Cas2 is a CRISPR-associated endoribonuclease, from a family known for helping microbes acquire new spacers. The site addressed here spans several strands, a helical stretch and a loop, and offers mostly nonpolar side chains with a few polar ones among them.

Target sequence: MPRLLQDPRKAGHPILVLYDVGDDKCRTKVMTACKDYGLGRWQYSAYHGRLTGAARRELEIRLEKAMGASPGLIAILQLEQWQLDDATLIVGEAKNG

The starting design is a 63-residue minibinder that meets this site with two helices.

Starting sequence: MSREARRELERLKFIYKVFLSVYEYLSRRGDSGEIRMIKRLLEDNMARTYRQIMEILEADARS

Co-folded model of the target and the binder:
Amino acid sequence: MPRLLQDPRKAGHPILVLYDVGDDKCRTKVMTACKDYGLGRWQYSAYHGRLTGAARRELEIRLEKAMGASPGLIAILQLEQWQLDDATLIVGEAKNG
Amino acid sequence: MSREARRELERLKFIYKVFLSVYEYLSRRGDSGEIRMIKRLLEDNMARTYRQIMEILEADARS
């Protein structure tokens, strides 16, 4: 990726998607939606990546449709860069190979 | 421990620390029902991540 793509508005904002959806079919649709928007899996029901505001709004609509009337919870969190950087500082305690 | 396992271990440690950072941030923001529900999701993800870390360390100890 060229360093010329450093504009945060063009590169999108870091987001974290967390969910607890019990119905298998709905859960698969939620997972697939996250993958389709380029998010990477951090855990079974936790996805992370960068989305523009427009892409995030599209994903939100798709997630609402995927869940439908099924019981569950989907949280979409916009992270701040310091939250990612702060985690890096903690890693500095242990020597990484 | 293999290079692949060490990379996965470091990846999991990073993910755990980000979950914890978000968790601590939300704890300082308040105690609403929404905040509690999001924190529960984070707790579940941190627990799963911790178990995955321990599985790697335990497998390494046996080999």
């Amino acid at each position: 990726m060229p360093r010329l793509l450093q504009d945060p508005r063009k590169a999108g904002h870091p987001i974290l998607v967390l969910y607890d959806v019990g119905d298998d079919k709905c859960r698969t649709k939620v997972m697939t939606a996250c993958k389709d928007y380029g998010l990477g899996r951090w855990q079974y029901s936790a996805y992370h990546g960068r989305l523009t505001g427009a892409a995030r709004r599209e994903l939100e609509i798709r997630l609402e449709k995927a869940m439908g009337a099924s019981p569950g919870l989907i949280a979409i969190l916009q992270l701040e860069q310091w939250q990612l950087d702060d985690a890096t500082l903690i890693v500095g305690e242990a020597k990484n190979g | 421990m293999s290079r692949e396992a060490r990379r996965e271990l470091e990846r999991l440690k990073f993910i755990y620390k980000v979950f914890l950072s978000v968790y601590e941030y939300l704890s300082r923001r308040g105690d609403s029902g929404e905040i509690r529900m999001i924190k529960r999701l984070l707790e579940d993800n941190m627990a799963r991540t911790y178990r995955q870390i321990m599985e790697i360390l335990e497998a390494d100890a046996r080999s």

Every structure here, and every gain, loss or lack of change in binding, is computed rather than measured. Each variant is made from the best design so far, called the template, and all swaps are in the binder.

The first variant changes Ser21 to Arg in helix 1 and Asn45 to Trp in helix 2. Ser21 grazes target Trp82 and Gln83, and Asn45 grazes target Leu18, Gln43 and Ala46. What the pair does, basically, is sharply reduce predicted binding. The binder can no longer be placed reliably, so its new contacts are unknown. Both replacements are much bigger, and at least one may not fit.

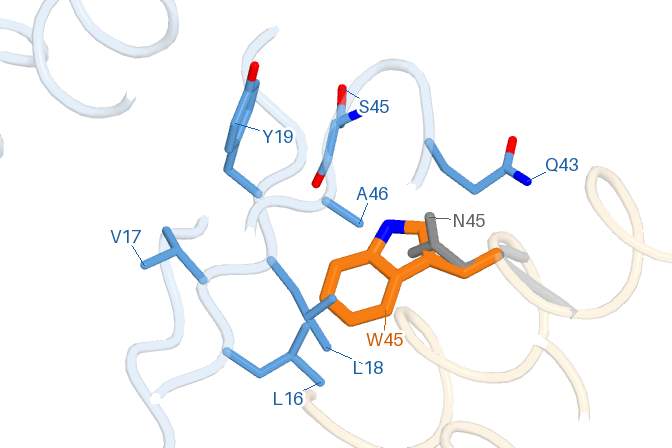
Asn45 to Trp, laid onto the template's pose, with the old side chain gray, the new one orange and target residues including Leu18, Gln43 and Ala46 blue. Here and below, any dashes link polar atoms that lie close in one sampled model; only those that persist from model to model count as bonds in the text.

Next come Arg11 to Gln, Lys17 to Tyr and Asn45 to Ser. In helix 1, Arg11 hydrogen-bonds to the backbone of target Arg41 and Lys17 rests on target Ala87, while Asn45 makes its light contacts from helix 2. Of the two, template and variant, the better predicted binder is the template. Gln11 has no lasting partner, Tyr17 covers target Ala87 and Ile90, and Ser45 brushes the same residues as before. With one contact lost and another gained, the cause is unclear.

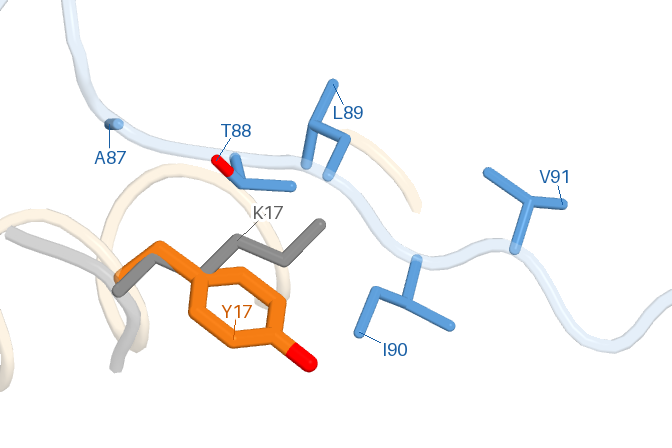
Lys17 to Tyr beside target Ala87, Thr88 and Ile90.

Ile15 to Val and Phe19 to Ala both alter helix 1. Ile15 leans on target Trp42, and Phe19 sits among target Leu16, Trp42, Gln43 and Ala46. Against Cas2, these swaps make for a far worse predicted binder, with no dependable docking position. Both remove nonpolar bulk beside the same tryptophan, which probably leaves that patch poorly filled.

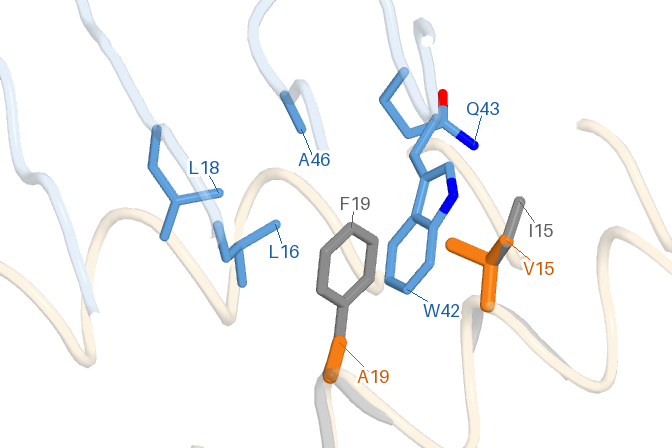
Phe19 to Ala and Ile15 to Val, laid onto the template's pose near target Leu16, Trp42 and Gln43.

Another variant takes Arg11 to Pro and Arg28 to Phe, replacing the backbone bond to target Arg41 and a glancing contact with target Trp82 from late in helix 1. Basically, this moves predicted binding nowhere much, and the template is kept. Neither new residue holds a steady contact. Proline cannot make the arginine's hydrogen bond, so that bond appears dispensable.

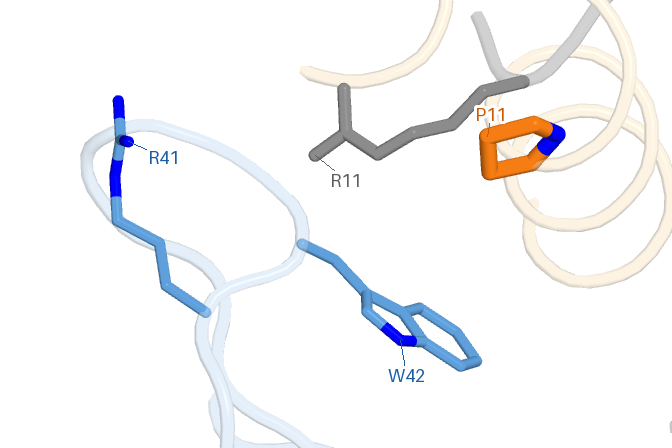
Arg11 to Pro beside target Arg41 and Trp42.

Lys17 to Arg is paired with Leu41 to Ala. Lys17 lies against target Ala87, and Leu41, in helix 2, against target Leu18, Tyr19 and Leu73. What this does is cut expected binding severely, leaving the binder's placement uncertain. Arginine keeps lysine's charge and long reach, so the loss of leucine's bulk over the target's strands is the likelier cause, though the two are not tested apart.

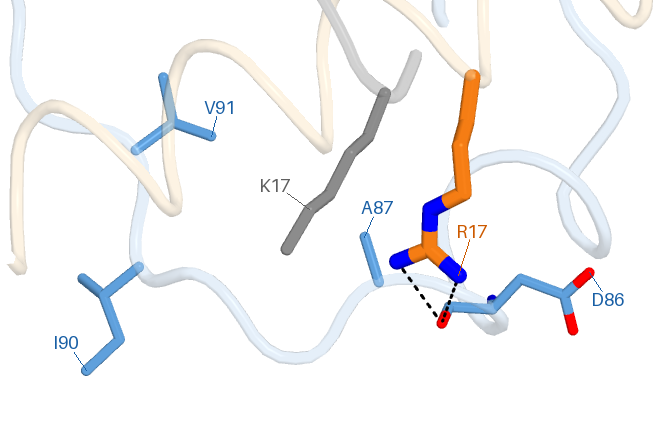
Lys17 to Arg near target Asp86, Ala87 and Ile90.

The following variant combines Lys17 to Phe, Val18 to Met and Gln52 to Leu. Lys17 meets target Ala87, Val18 fits against target Trp42 and Leu84, and Gln52 in helix 2 hydrogen-bonds to target Gln43. Between template and variant, the better modelled binder is the template, by a wide margin. No trustworthy complex emerges. Leucine cannot supply the hydrogen bond and methionine may be too long for valine's space, but no single swap can be blamed.

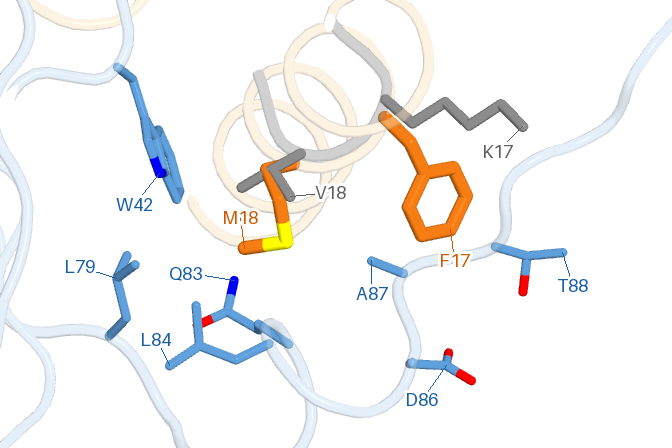
Val18 to Met and Lys17 to Phe near target Trp42, Leu84 and Ala87.

Glu10 to Arg, Leu26 to Tyr and Met37 to Arg come together. Glu10 and Leu26, in helix 1, have no regular target partner, and Met37 in helix 2 only skims target Leu73. Against Cas2, the trio makes for a better predicted binder, which becomes the template. Tyr26 now lies on target Leu77 and Arg37 settles against target Leu73, while Arg10 has no steady contact. The ring and the arginine's hydrocarbon stem may widen the buried surface, although the added positive charge could also contribute.

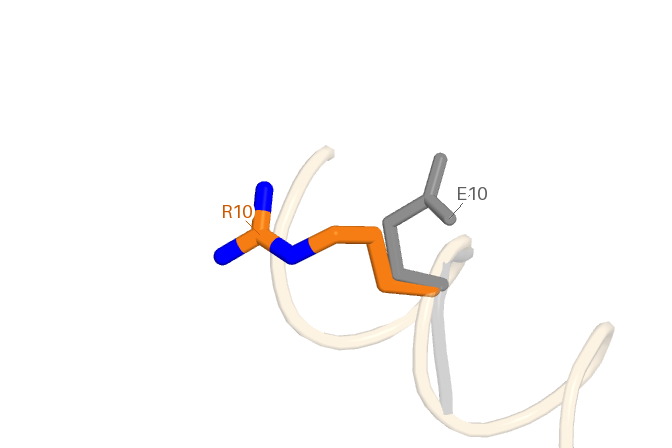
Glu10 to Arg, with the old binder laid onto the new pose and no target residue near enough to draw.

On this template, the swaps are Phe14 to Ala, Phe19 to Met and Ile38 to Val. Phe14 presses on target Trp42 and Leu84, Phe19 on target Leu16, Trp42, Gln43 and Ala46, and Ile38 on target Leu77. Basically, they push predicted binding steeply downward. Ala14 just reaches target Ala87, Met19 only brushes target Trp42, Gln43 and Ala46, and Val38 keeps its partner. New contacts elsewhere, including hydrogen bonds from binder Ser21 to target Gln83 and from binder Arg37 to the backbone of target Gly72, do not compensate. Losing both rings around the tryptophan is the probable cost.

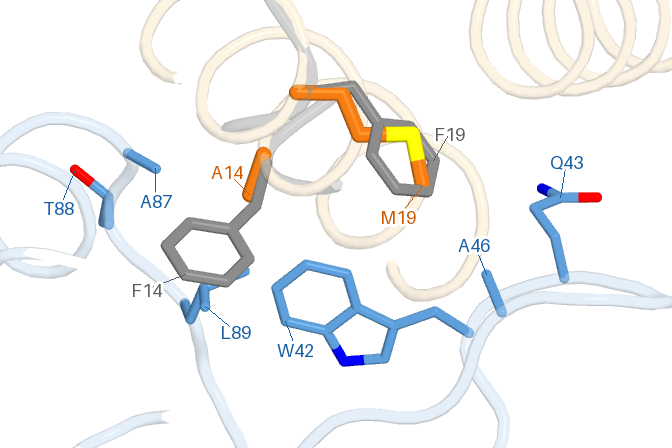
Phe19 to Met and Phe14 to Ala near target Trp42, Gln43 and Ala87, with the old binder laid onto the new pose.

Ile15 to Met and Val18 to Tyr replace two residues that touch target Trp42, the valine also meeting target Leu84. What they do is greatly weaken computed binding. Met15 contacts target Trp42 and Gln43, while Tyr18 spreads over target Pro14, Leu16, Trp42, His48, Leu79 and Leu84 and hydrogen-bonds to the histidine. The binder shifts, picking up target Leu89, Val91 and Glu93 and losing its bond to target Arg41. The larger side chains seem to force a poorer overall fit despite touching more residues.

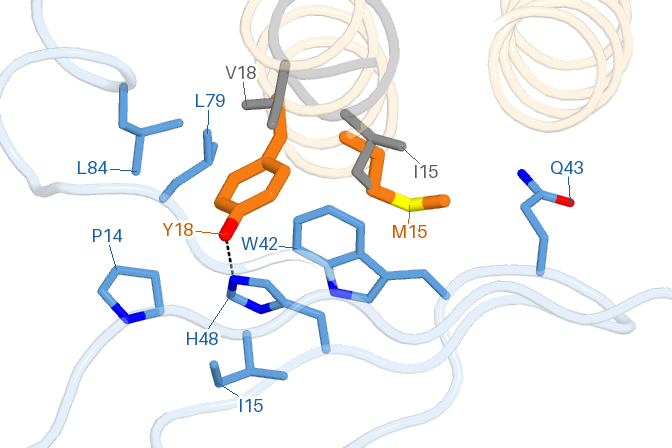
Val18 to Tyr and Ile15 to Met among target Trp42, His48, Leu79 and Leu84.

Then come Tyr16 to Phe and Phe19 to Gly. Tyr16 has no consistent contact, whereas Phe19 occupies its patch beside target Trp42. Of the two designs, the stronger predicted binder is by far the template. The variant finds no convincing position on Cas2. Glycine removes the side chain altogether and tends to loosen helices, which plausibly matters more than the hydroxyl lost at binder position 16.

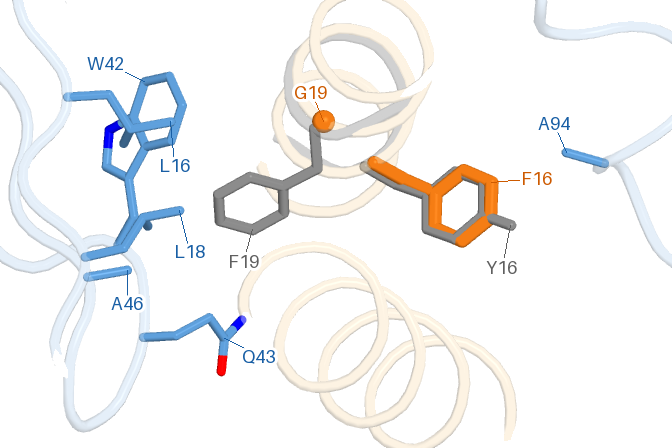
Phe19 to Gly and Tyr16 to Phe, laid onto the template's pose near target Leu16, Trp42 and Ala46.

Ile15 to Met returns, now with Met54 to Gln in helix 2. Ile15 rests on target Trp42, and Met54 has no stable partner. Against the target, this makes for a worse binder in the prediction. Met15 again reaches target Trp42 and Gln43 and the binder again shifts, while Gln54 stays unengaged. The recurring shift suggests that branched isoleucine seats the helix better than flexible methionine, though neither variant isolates that swap.

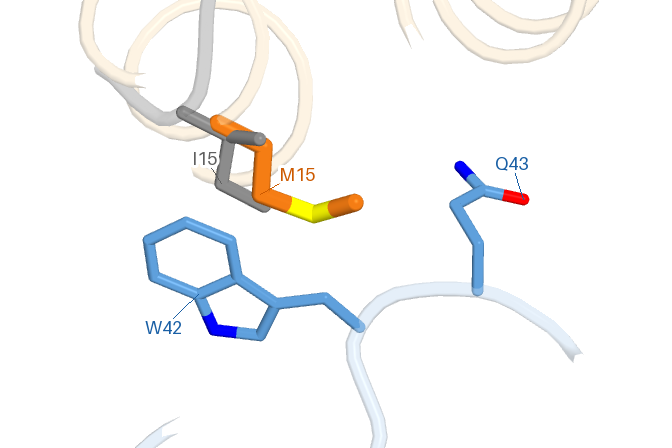
Ile15 to Met beside target Trp42 and Gln43.

Val22 to Phe and Leu42 to Ala affect one helix each. Val22 touches Leu79 in the target's loop, and Leu42 sits on target Leu18. Together they drive expected binding far down, and no reliable arrangement is found. A ring may crowd the loop, alanine may leave a gap over the strand, or both.

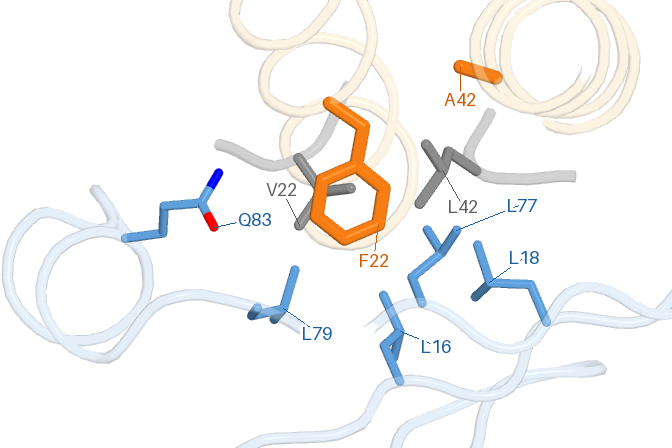
Val22 to Phe and Leu42 to Ala near target Leu18, Leu77 and Leu79.

Within helix 2, Asn45 to Ile accompanies Arg48 to His. Both old residues lightly touch target Gln43, and Asn45 also skims target Leu18 and Ala46. What the pair does, basically, is lower predicted binding. Ile45 lies against target Gln43 and Tyr44, and His48 against that same tyrosine. Binder Leu41 trades target Leu73 for Tyr19, binder Ile38 gains target Ala75, and the bond from binder Arg11 moves to the backbone of target Trp42. The new packing may come at the expense of the fit elsewhere.

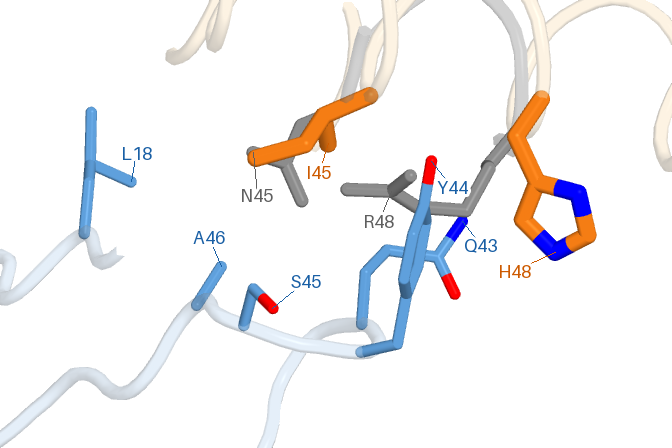
Asn45 to Ile and Arg48 to His beside target Gln43, Tyr44 and Ala46.

Back in helix 1, Ile15 to Thr and Lys17 to Glu change the residues facing target Trp42 and Ala87, respectively. Of template and variant, the template is expected to bind much better. The variant has no credible bound position. Threonine sets a hydroxyl against a nonpolar ring and glutamate reverses a charge near target Asp86, so either could be responsible.

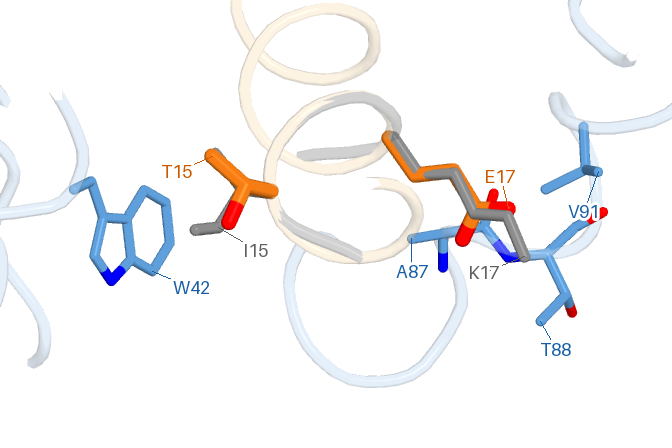
Lys17 to Glu and Ile15 to Thr, laid onto the template's pose near target Trp42, Ala87 and Val91.

Tyr25 to Ser in helix 1 comes with Tyr50 to Gln in helix 2. Tyr25 grazes target Gln83, and Tyr50 makes no lasting contact. Against Cas2, these swaps make for a better predicted binder, and both enter the template. Ser25 still only grazes that glutamine and Gln50 gains no partner, so the contacts do not explain the improvement.

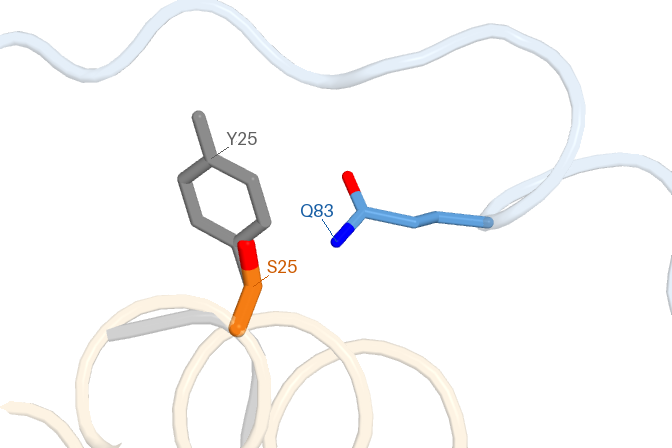
Tyr25 to Ser beside target Gln83, with the old binder laid onto the new pose.

Lys17 to His and Ser27 to Asp follow, at helix 1 positions that have no steady target contact in the current template. Basically, they push computed binding upward, and both are carried forward. His17 rests on target Ala87 and Ile90, while Asp27 remains unpartnered. A compact ring may suit this helical surface, but tyrosine reaches the same residues in a variant that fares worse, and the aspartate may share the credit.

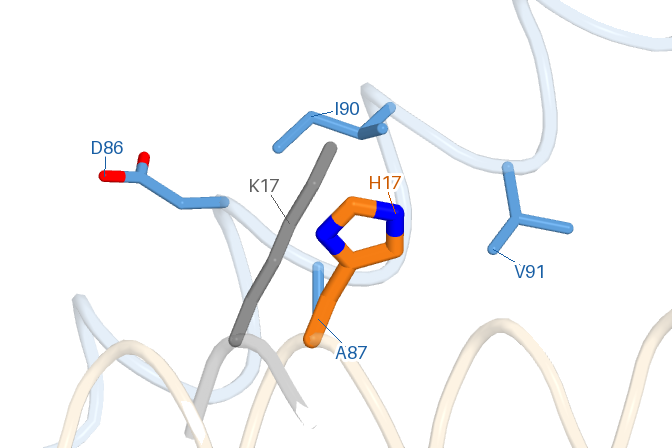
Lys17 to His near target Asp86, Ala87, Ile90 and Val91.

Phe19 to Val is combined with Leu42 to Pro. Phe19 still contacts target Leu16, Trp42, Gln43 and Ala46, and Leu42 covers target Leu18. What these swaps do is reduce predicted binding drastically, with no well-defined complex. Valine probably cannot fill the ring's space, and proline is liable to disrupt helix 2.

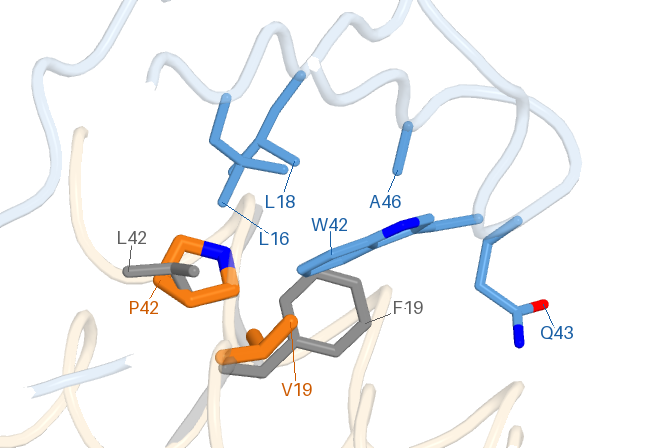
Phe19 to Val and Leu42 to Pro, laid onto the template's pose near target Leu16, Leu18 and Trp42.

The best design overall carries Glu10 to Arg, Lys17 to His, Tyr25 to Ser, Leu26 to Tyr, Ser27 to Asp, Met37 to Arg and Tyr50 to Gln. It is predicted to bind far better than the starting design, with a confidently modelled interface in which binder Arg10 now rests on target Val91.

Final sequence: MSREARRELRRLKFIYHVFLSVYESYDRRGDSGEIRRIKRLLEDNMARTQRQIMEILEADARS

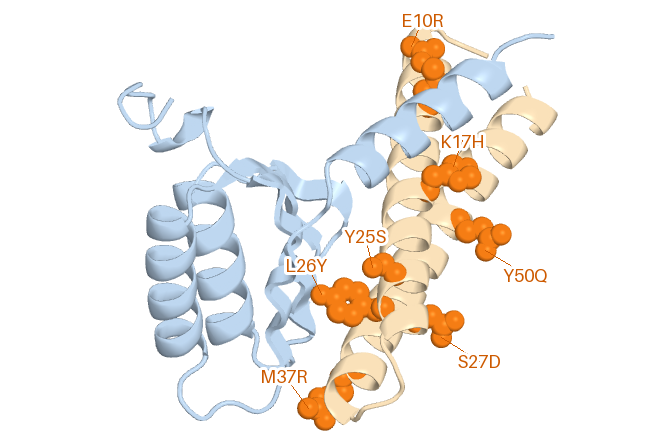
The whole final complex, with Cas2 pale blue, the binder pale orange and side chains that differ from the start as orange spheres.

The predictions favor a closely fitted nonpolar cluster around target Trp42: aromatic rings at binder positions 14 and 19, with branched Ile15 and Val18 between them. In helix 2, they favor keeping binder Ile38, Leu41 and Leu42 over target Leu77, Leu73 and Leu18, and the polar Thr49 and Gln52 that hydrogen-bond to target Gln43. Predicted gains accompany added packing at the rim, from binder His17, Tyr26 and Arg37, along with swaps that make little contact.

Because the swaps come in groups, each preference is an inference. On that footing, the predictions argue against shrinking the binder's central nonpolar side chains or making them polar, putting glycine or proline at positions 19 and 42, and adding bulk at positions 18, 21, 22 or 45, even where it brings new contacts.